# Walking a Binder Across a Bacterial CoA-Binding Domain Protein

The target was a CoA-binding domain protein from Bacteria; the sequence used may be one domain of a longer protein.

Target sequence: MTMNHTKRLDFKKIKTIAIVGLSDKPDRPSYKVGKYLLEKGFKIFPINPNIKEVFGLKSYPNLISINQLIDVVDIFRKSEFVEAIVDEAIKIGAKIIWMQEGVINENAATKARSAGLTVVMNMCMMKAHKKC

The site was a patch built mostly from loops (K52, E53, G56, L57, K58, Y60, I66, N67, Q68, L69 and G93, with K15 at one edge), joined by strand residues T16, K43 and F45 and helix residues K91 and I92. Two features stood out. The patch was rich in lysines, so it carried a good deal of positive charge, and between them lay nonpolar side chains such as F45, L57, L69 and I92.

The binder was an antibody Fv, a heavy and a light variable domain. Its residues carry the prefixes H: and L:, and residues without a prefix belong to the target. Numbering runs sequentially along each chain and does not follow an antibody numbering scheme.

Starting binder: VH: DVQLQESGPSLVKPSQTLSLTCSVTGDSISNFLGSWIRKFPGNRLEYMGFVYNIVRKHYNPSLKSRISITRDTSKNQYYLDLNSVTTEDTATYYCANLQEGYWGQGTLVTVSA VL: DIVLTQSPATLSVTPGNSVSLSCRASQSVYDELHWYQQKSHESPRLLIKYASESVSGIPSRFSGSGSGTDFTLSINSVETEDFGMYFCQQSDDLPYTFGGGTKLEIK

A model of the two together, with the target as the first chain:
Amino acid sequence: MTMNHTKRLDFKKIKTIAIVGLSDKPDRPSYKVGKYLLEKGFKIFPINPNIKEVFGLKSYPNLISINQLIDVVDIFRKSEFVEAIVDEAIKIGAKIIWMQEGVINENAATKARSAGLTVVMNMCMMKAHKKC
Amino acid sequence: DVQLQESGPSLVKPSQTLSLTCSVTGDSISNFLGSWIRKFPGNRLEYMGFVYNIVRKHYNPSLKSRISITRDTSKNQYYLDLNSVTTEDTATYYCANLQEGYWGQGTLVTVSA
Amino acid sequence: DIVLTQSPATLSVTPGNSVSLSCRASQSVYDELHWYQQKSHESPRLLIKYASESVSGIPSRFSGSGSGTDFTLSINSVETEDFGMYFCQQSDDLPYTFGGGTKLEIK
């Protein structure tokens, strides 16, 4: 079994990560993963309409409001919300859809792949990065 | 080794359309936020807008309906059209990828009768 | 539009001394503030992105700091090649805007 982080992915080519469902509460997985990725030198774009900022970074209400190209859309939302997030990710030209642990949506994955995006599903991006 | 290069006329008459081309080498514009910026006499820089694709683009409201930014991925080029120019549009025009910090050399366009 | 106010307009310095250039935004731009150098007859050159992030190929004597509305570009031990114009640019909200610039000149 190939390591999941190497399925056509090179973390050195990833510069910008939008984290959908990033919480400002330190005990939440999205906060821990977001903080880890920020500390490792990735540019983080928090997506959470319920907060104004986290880590001193602006929180965006949605992906469309980001005016820069995003390499990875990292998803901490319930599986039922993933397809709408993928629709936005395609519109903004994202390269990778990353569904965190417990986030599984095969219809969204098929849509993303058909649009040319790489999909990682049901995997923690922090754990995958640590195995590099 | 990404390079951007502006081309087009250096002199345009008032009321005409200013048309410029940005040619990109070393990377594909399919993943490129192509911006246009101009520098007026007196060193004031103005962001004009960007194009990513035919549905995702932005134009500075100060230019309203006078501006159009388009692209052609088969030629690896993007374009600026500025309609109904006046002498106040005299500036050095740059194409750029602001996210990555790549700029063309700039081209001076003078609007004069 | 977000207004970026740069100060001073002109800064005279003897090579070897250190300087700080200021950029103030009319509203918070968080960390979405970038610094450019532009020498005569050249295009702008990105020095610092996202307030303080270094750019490959830029000498380490350039550093940035600040967040929100107040930002600083620092140049330690200015060299003769550093003279020229310096602009800040925000990417928080469209249209993007630039500051009026600071001219760094030899004293």
């Amino acid at each position: 079994m190939t390591m999941n982080h190497t399925k056509r992915l090179d973390f050195k080519k990833i510069k910008t990560i939008a984290i959908v469902g990033l919480s400002d509460k330190p005990d939440r997985p999205s906060y821990k993963v977001g903080k880890y990725l920020l500390e490792k030198g990735f540019k983080i774009f928090p997506i959470n309409p319920n907060i104004k900022e986290v880590f001193g970074l602006k929180s965006y209400p949605n992906l469309i409001s980001i005016n820069q190209l995003i390499d990875v859309v990292d998803i901490f939302r319930k599986s039922e919300f993933v397809e709408a997030i993928v629709d936005e990710a395609i519109k903004i030209g994202a390269k990778i859809i990353w569904m965190q642990e417990g986030v599984i949506n095969e219809n969204a994955a098929t849509k993303a792949r058909s649009a040319g995006l790489t999909v990682v599903m049901n995997m923690c991006m922090m754990k995958a990065h640590k195995k590099c | 080794d990404v390079q951007l290069q502006e081309s087009g006329p250096s002199l345009v008459k008032p009321s005409q359309t200013l048309s410029l081309t940005c040619s990109v080498t070393g990377d594909s514009i399919s993943n490129f936020l192509g911006s246009w910026i101009r520098k007026f006499p007196g060193n004031r820089l103005e962001y004009m807008g960007f194009v990513y694709n035919i549905v995702r683009k932005h134009y500075n409201p100060s230019l309203k309906s006078r501006i159009s930014i388009t692209r052609d991925t088969s030629k690896n080029q993007y374009y600026l059209d500025l309609n109904s120019v006046t002498t106040e549009d005299t500036a050095t025009y740059y194409c750029a990828n602001l996210q990555e910090g790549y700029w063309g050399q700039g081209t001076l366009v003078t609007v004069s009768a | 539009d977000i207004v970026l106010t740069q100060s001073p307009a002109t800064l005279s310095v003897t090579p070897g001394n250190s300087v700080s250039l200021s950029c103030r935004a009319s509203q918070s731009v968080y960390d979405e503030l970038h610094w450019y150098q532009q020498k005569s007859h050249e295009s702008p050159r990105l020095l610092i992105k996202y307030a303080s992030e270094s750019v490959s190929g830029i000498p380490s004597r350039f550093s940035g700091s600040g967040s929100g509305t107040d930002f600083t570009l620092s140049i330690n031990s200015v060299e003769t090649e550093d003279f020229g114009m310096y602009f800040c640019q925000q990417s928080d909200d469209l249209p993007y805007t630039f500051g009026g610039g600071t001219k760094l000149e030899i004293k």

In this starting binder, H:L33, H:Y52 and H:Q99 lay against the Q68, L69 and G93 region, H:R56 reached backbone groups of I66 and I92, and three acids paired with lysines: H:E100 with K15, L:D31 with K43 and L:D92 with K58.

Structures and binding outcomes alike came from a structure prediction model; no assay measured any of them. Each candidate was made from the parent sequence, meaning the best design up to that point, and was compared with it.

1. The H:Y52F/L:Y96H candidate was predicted to bind the target more tightly than the parent sequence. H:Y52, in CDR-H2, packed against L69 and G93, and the phenylalanine kept both contacts. L:Y96, in CDR-L3, had hydrogen-bonded to the backbone of N67, whereas the histidine made only slight contact with that residue. Elsewhere, L:D31 came to rest against L57. Phenylalanine kept the aromatic ring and lost only a hydroxyl, which probably cost little beside nonpolar L69. The two replacements came together, so neither can be credited alone. Both were carried forward into the new parent sequence.

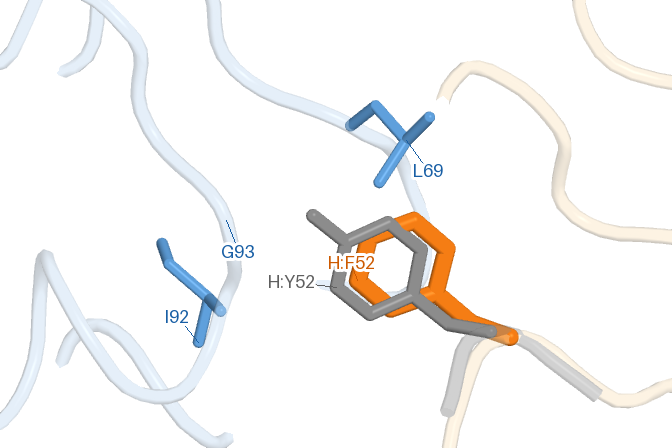
Close-up of H:Y52F, with the old side chain in gray, the new one in orange and target residues L69, I92 and G93 in blue. Only one of the repeated predictions is pictured each time, with dashes for its possible hydrogen bonds; the text counts only contacts that most of the models share.

2. H:L33I and its predicted consequence for binding the target: a loss. H:L33, in CDR-H1, lay against Q68 and L69, and the isoleucine touched the same two residues. The visible change was at a neighbor, where L:E32 gave up its hydrogen bond to Q68. Leucine and isoleucine are equally greasy but differently branched, so a slightly poorer fit is a reasonable inference. The parent sequence stayed as it was.

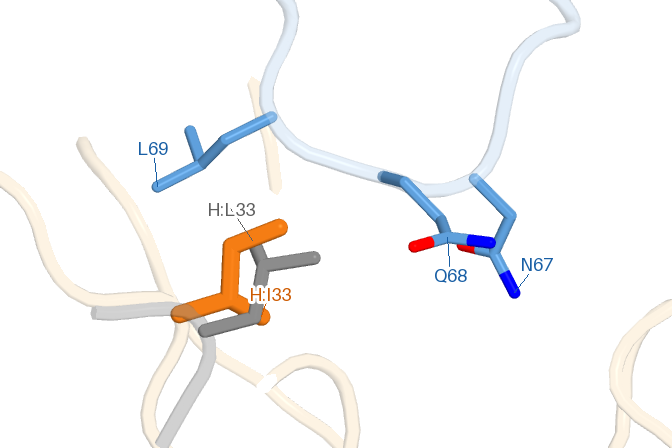
Close-up of H:L33I beside target residues N67, Q68 and L69.

3. With H:R56N/L:Y30Q, affinity for the target was predicted to decrease, and by a wide margin. In the parent sequence, the side chain of H:R56, in CDR-H2, hydrogen-bonded to the backbone of I66, Q68 and I92 and also packed against I92. L:Y30, in CDR-L1, covered E53 and K58. The model did not place this candidate reliably, so there are no new contacts to compare. Asparagine is much shorter than arginine and probably could not have spanned the same set of partners. The loss cannot be divided between the two replacements, and neither was kept.

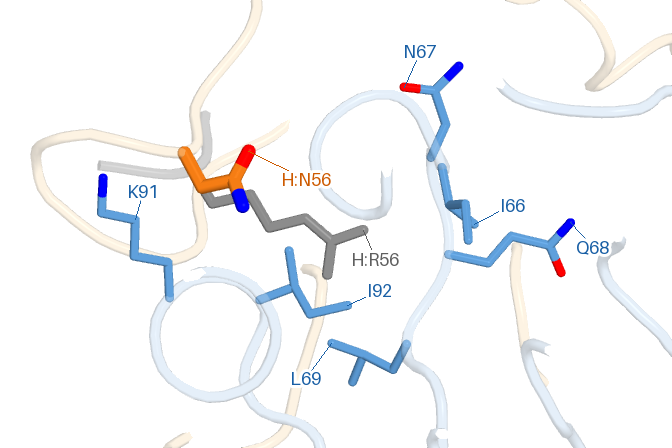
Close-up of H:R56N, with the variant laid onto the earlier design's pose, near target residues I66, N67, Q68, L69, K91 and I92.

4. On this prediction, H:F32Y/L:Y50R made binding much weaker. H:F32, in CDR-H1, only grazed L69, and the tyrosine did the same. L:Y50, in CDR-L2, had packed against K43 and Q68 and hydrogen-bonded to Q68; the arginine still lay against K43 but brought a like charge close to it. L:D31 lost both its salt bridge with K43 and its contact with L57, and L:E32 lost a hydrogen bond to Y60. Some contacts were gained: H:F52 with I92, H:N53 with the backbone of K91, and L:Y30 with L57. Repulsion between arginine and K43 is the likeliest reason for the drop, though the paired design leaves H:F32Y's share open. The parent sequence was unchanged.

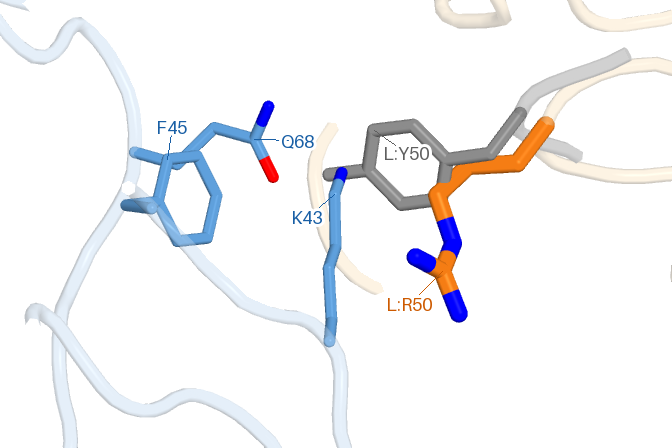
Close-up of L:Y50R beside target residues K43, F45 and Q68.

5. Introduced into this binder, H:F52R/H:R56K was predicted to be a setback for binding. The arginine at 52 kept its contact with L69 and exchanged packing against G93 for a hydrogen bond to that residue's backbone. The lysine at 56 hydrogen-bonded to the backbone of I64 and I66 and to N67, but no longer reached Q68 or I92. H:F50 gained contact with N67, and H:N53 gained a hydrogen bond to the backbone of K91, while L:E32 lost its bond to Y60 and L:Y50 its bond to Q68. The new polar contacts apparently did not repay the lost packing and bonds. Both replacements were dropped, with their separate effects unknown.

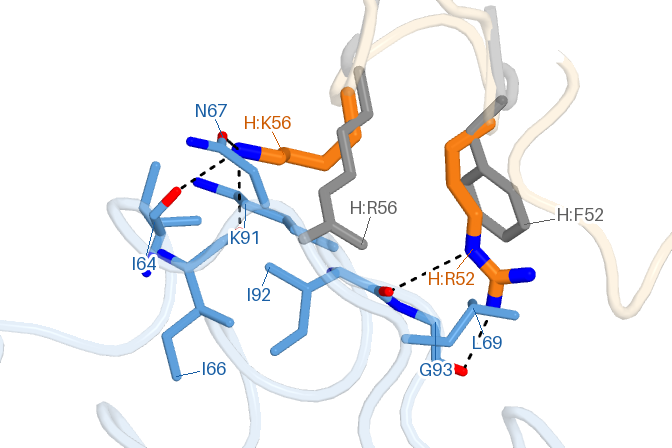
Close-up of H:R56K and H:F52R near target residues I64, I66, N67, L69, K91, I92 and G93.

6. The H:E100S/L:Y30Q candidate was predicted to bind the target far less tightly than the parent sequence. H:E100, in CDR-H3, formed a salt bridge with K15, and L:Y30 lay over E53 and K58. Here too the model gave no dependable placement, so the new side chains have no contacts to report. Serine carries no charge and could not have replaced the pairing with K15, which may be part of the explanation. The blame cannot be apportioned, and the parent sequence remained in place.

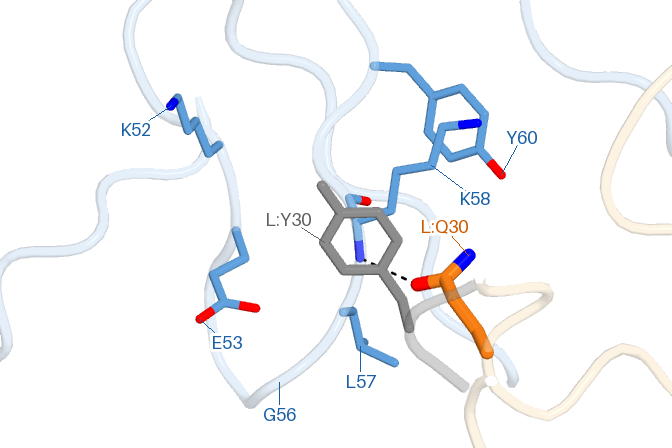
Close-up of L:Y30Q near target residues K52, E53, G56, L57, K58 and Y60.

7. L:S91D and its predicted consequence for binding the target: no real difference. L:S91, in CDR-L3, made slight contact with N67 and Q68, and the aspartate formed a hydrogen bond to Q68. An extra bond might be expected to help, but a charged side chain also gives up water when it is buried against a partner, and the two effects may have roughly cancelled. The replacement was not carried forward.

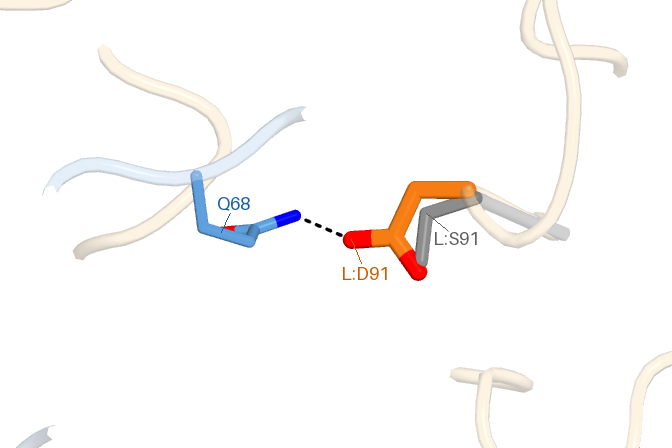
Close-up of L:S91D beside target residue Q68.

8. With H:L33I/H:F52N, affinity for the target was predicted to fall sharply. In the parent sequence, H:L33 packed against Q68 and L69, and H:F52 against L69 and G93. No trustworthy arrangement emerged for this candidate, so its contacts cannot be described. H:L33I alone had given a smaller predicted loss from the same parent sequence, which suggests that H:F52N did additional harm. Asparagine is small and polar, a poor substitute for an aromatic ring over L69. Neither replacement was kept.

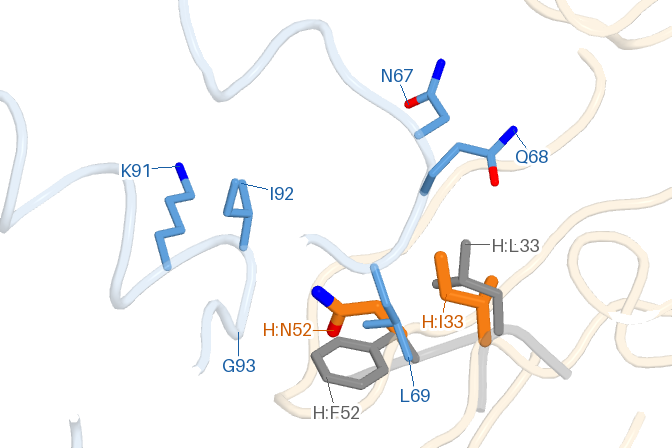
Close-up of H:L33I and H:F52N near target residues N67, Q68, L69, K91, I92 and G93.

9. On this prediction, H:F32W made binding weaker. The phenylalanine had only brushed L69, and so did the tryptophan, with no other change in contacts. The contacts therefore do not explain the result. Tryptophan's greater bulk may have fitted less comfortably, but that is a guess. The parent sequence kept its phenylalanine.

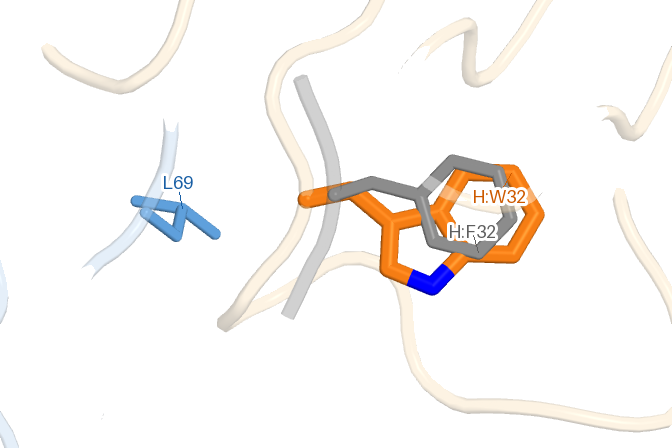
Close-up of H:F32W beside target residue L69.

10. Introduced into this binder, L:Y50W was predicted to be an improvement for binding. The tyrosine had packed against K43 and Q68 and hydrogen-bonded to Q68. The tryptophan gave up that bond but covered K43, F45 and Q68. H:N53 gained a hydrogen bond to the backbone of K91, while L:E32 lost its bond to Q68. The larger aromatic surface, now reaching F45, probably outweighed the lost hydrogen bonds. This was a single replacement, so the predicted gain belongs to it, and it joined the parent sequence.

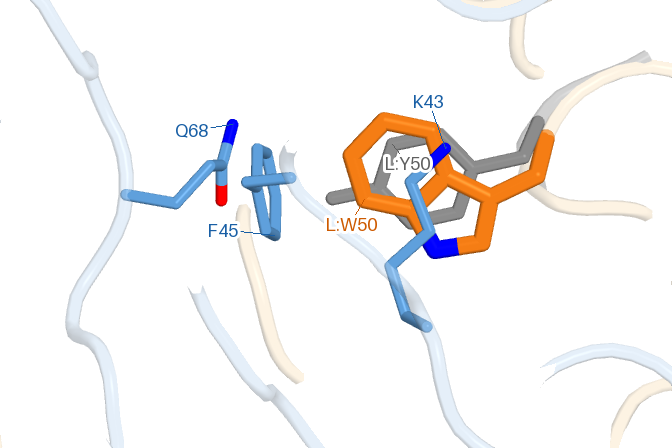
Close-up of L:Y50W beside target residues K43, F45 and Q68.

11. The H:Q99Y/L:L94I candidate was predicted to bind the target much less tightly than the parent sequence. H:Q99, in CDR-H3, had packed against Q68 and L69 and hydrogen-bonded to the backbone of L69. The tyrosine packed against T16 and Q68 instead, losing L69 altogether. L:L94, in CDR-L3, lay against N67, and the isoleucine did too. The lost hold on L69 is the clearest candidate for a cause, but the two replacements were not separated. Both were set aside.

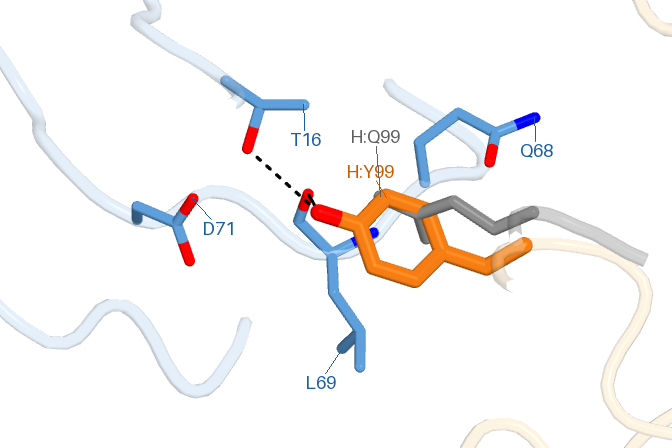
Close-up of H:Q99Y near target residues T16, Q68, L69 and D71.

12. H:R56V/L:L94S and its predicted consequence for binding the target: a large loss. H:R56 still held the backbone of I66, Q68 and I92 and packed against I92, while L:L94 rested on N67. The candidate's position on the target was too uncertain to yield contacts. Valine's side chain cannot form hydrogen bonds, so it could not have replaced those made by arginine. How much L:L94S added was not clear from this pair. The parent sequence stood.

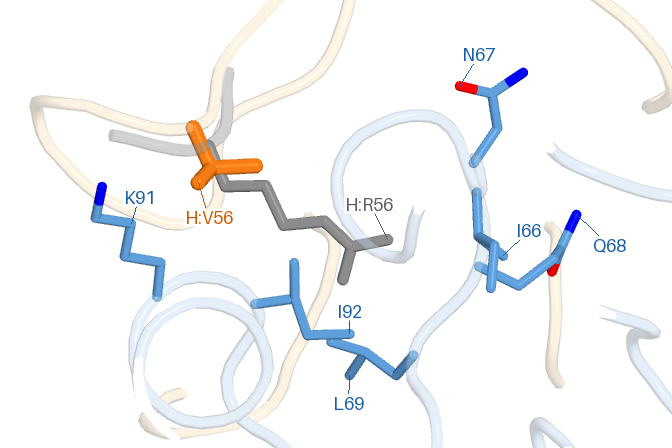
Close-up of H:R56V, with the variant laid onto the earlier design's pose, near target residues I66, N67, Q68, L69, K91 and I92.

13. With L:D92S/L:D93L, affinity for the target was predicted to increase. L:D92 had made a salt bridge with K58 as well as a hydrogen bond from its own backbone. The serine kept the backbone bond and lost the salt bridge. L:D93 had lightly touched N67, and the leucine lightly touched both K58 and N67. L:Y30 also gained contact with L57. The salt bridge may have been worth little once the cost of drawing charged groups out of water was counted. The pair cannot be split, and both replacements entered the parent sequence.

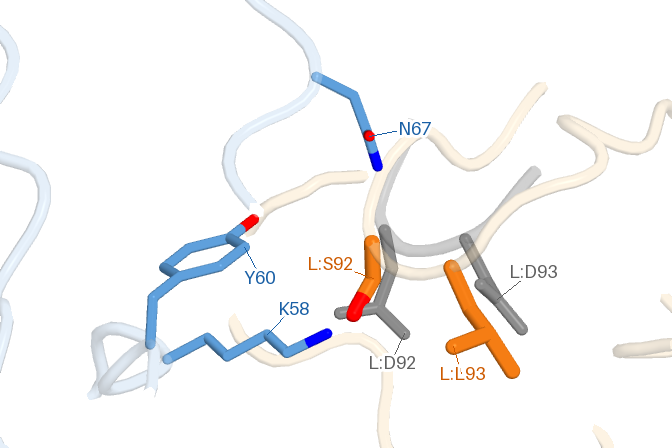
Close-up of L:D92S and L:D93L near target residues K58, Y60 and N67.

14. On this prediction, L:L94S made binding weaker. Leucine's packing against N67 gave way to a hydrogen bond from serine to the same residue. H:F50 gained contact with N67, but H:E100 lost its salt bridge with K15. Serine is smaller and fills less space, so the new bond probably did not make up for the lost packing. Leucine was retained.

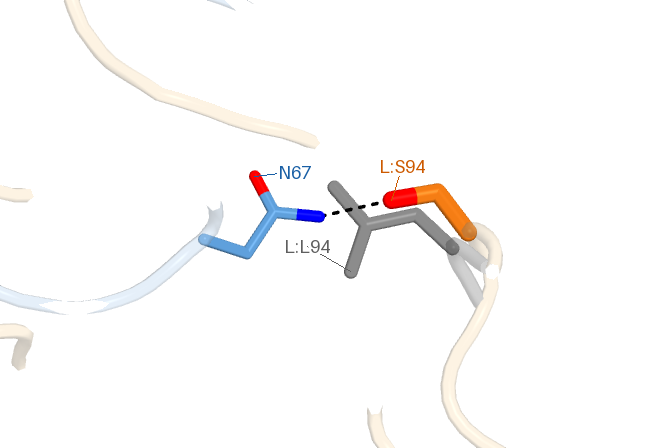
Close-up of L:L94S beside target residue N67.

15. Introduced into this binder, L:L93Y was predicted to be a neutral change for binding. The leucine had made only light contact with K58 and N67, while the tyrosine packed properly against K58, and L:H96 gained contact with N67. Why these additions brought no predicted benefit is not evident from the contacts. The parent sequence kept leucine.

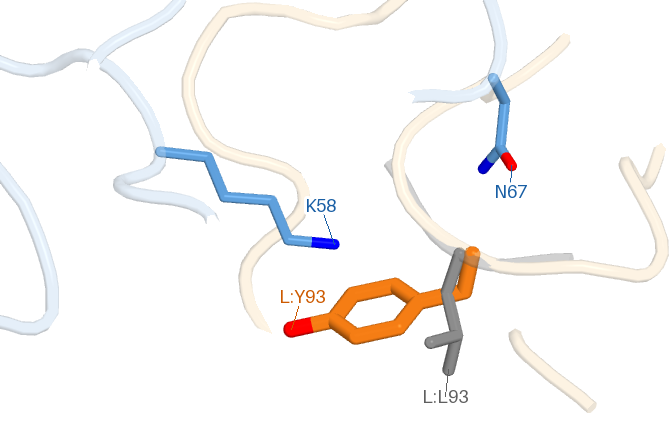
Close-up of L:L93Y beside target residues K58 and N67.

16. The L:Y30T/L:L94I candidate was predicted to bind the target less tightly than the parent sequence. L:Y30 had covered E53, L57 and K58; the threonine touched G56, L57 and K58. The isoleucine at 94 kept the contact with N67. Threonine is smaller and has no aromatic ring, so it probably covered this loop less well, although the effect of L:L94I was not isolated. Neither replacement was adopted.

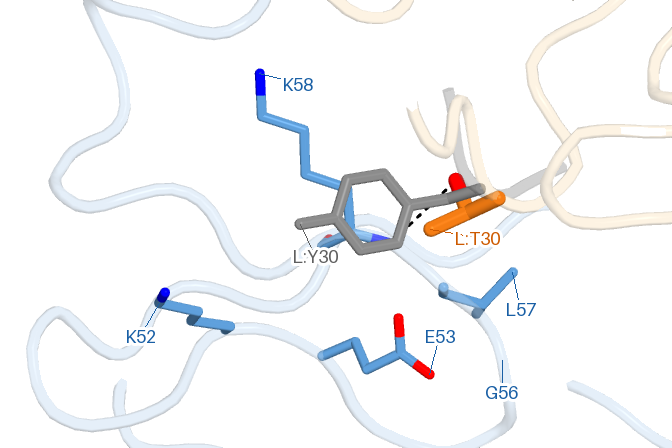
Close-up of L:Y30T near target residues K52, E53, G56, L57 and K58.

The best design overall was therefore the parent sequence left by the thirteenth trial. It carried H:Y52F, L:Y96H, L:Y50W, L:D92S and L:D93L, and was predicted to bind far more tightly than the starting binder.

Final binder: VH: DVQLQESGPSLVKPSQTLSLTCSVTGDSISNFLGSWIRKFPGNRLEYMGFVFNIVRKHYNPSLKSRISITRDTSKNQYYLDLNSVTTEDTATYYCANLQEGYWGQGTLVTVSA VL: DIVLTQSPATLSVTPGNSVSLSCRASQSVYDELHWYQQKSHESPRLLIKWASESVSGIPSRFSGSGSGTDFTLSINSVETEDFGMYFCQQSSLLPHTFGGGTKLEIK

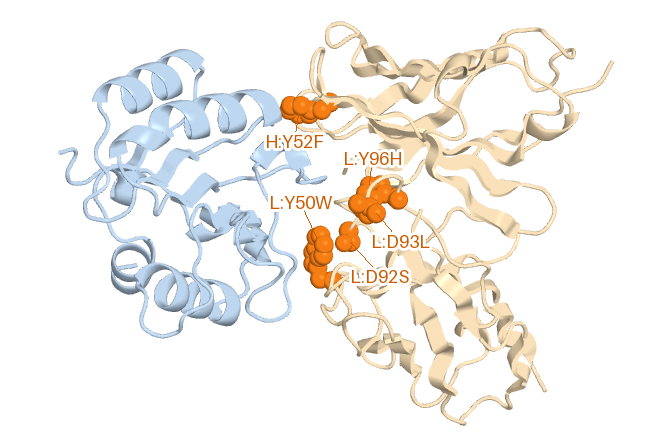
The whole final complex, with the target in pale blue, the binder in pale orange and the side chains that differ from the start shown as orange spheres.

**What this target wants from a binder**

On the heavy chain, the predictions favor a nonpolar and aromatic surface over L69, I92 and G93. Leucine at H:33 was preferred to isoleucine. An aromatic residue at H:52 looked best, since arginine and asparagine both appeared in weaker candidates, though never alone. Arginine at H:56 seemed valuable for its several bonds to target backbone: asparagine, lysine and valine all accompanied losses, again always with a partner. Glutamine at H:99 and glutamate at H:100, facing L69 and K15, also looked worth keeping, on the evidence of one paired trial each. H:32 touched the target only lightly, yet tryptophan there was still predicted to hurt.

On the light chain, the clearest lesson was at L:50, where a broad aromatic side chain over K43, F45 and Q68 was favored. Arginine there, close to K43, came with a large predicted loss. Tyrosine at L:30 looked useful over E53, L57 and K58, as glutamine and threonine both came with losses, though always in pairs. At L:94, leucine was favored over serine, while isoleucine remains unresolved.

The lysines invite acids, but the predictions do not favor adding or keeping every one. L:D92 was replaced within a pair that improved predicted binding, and an added aspartate at L:91 changed little. L:93 tolerated either leucine or tyrosine. What to avoid, then, is positive charge near K43, small or polar replacements where packing matters, and the assumption that each new hydrogen bond or salt bridge will pay for itself.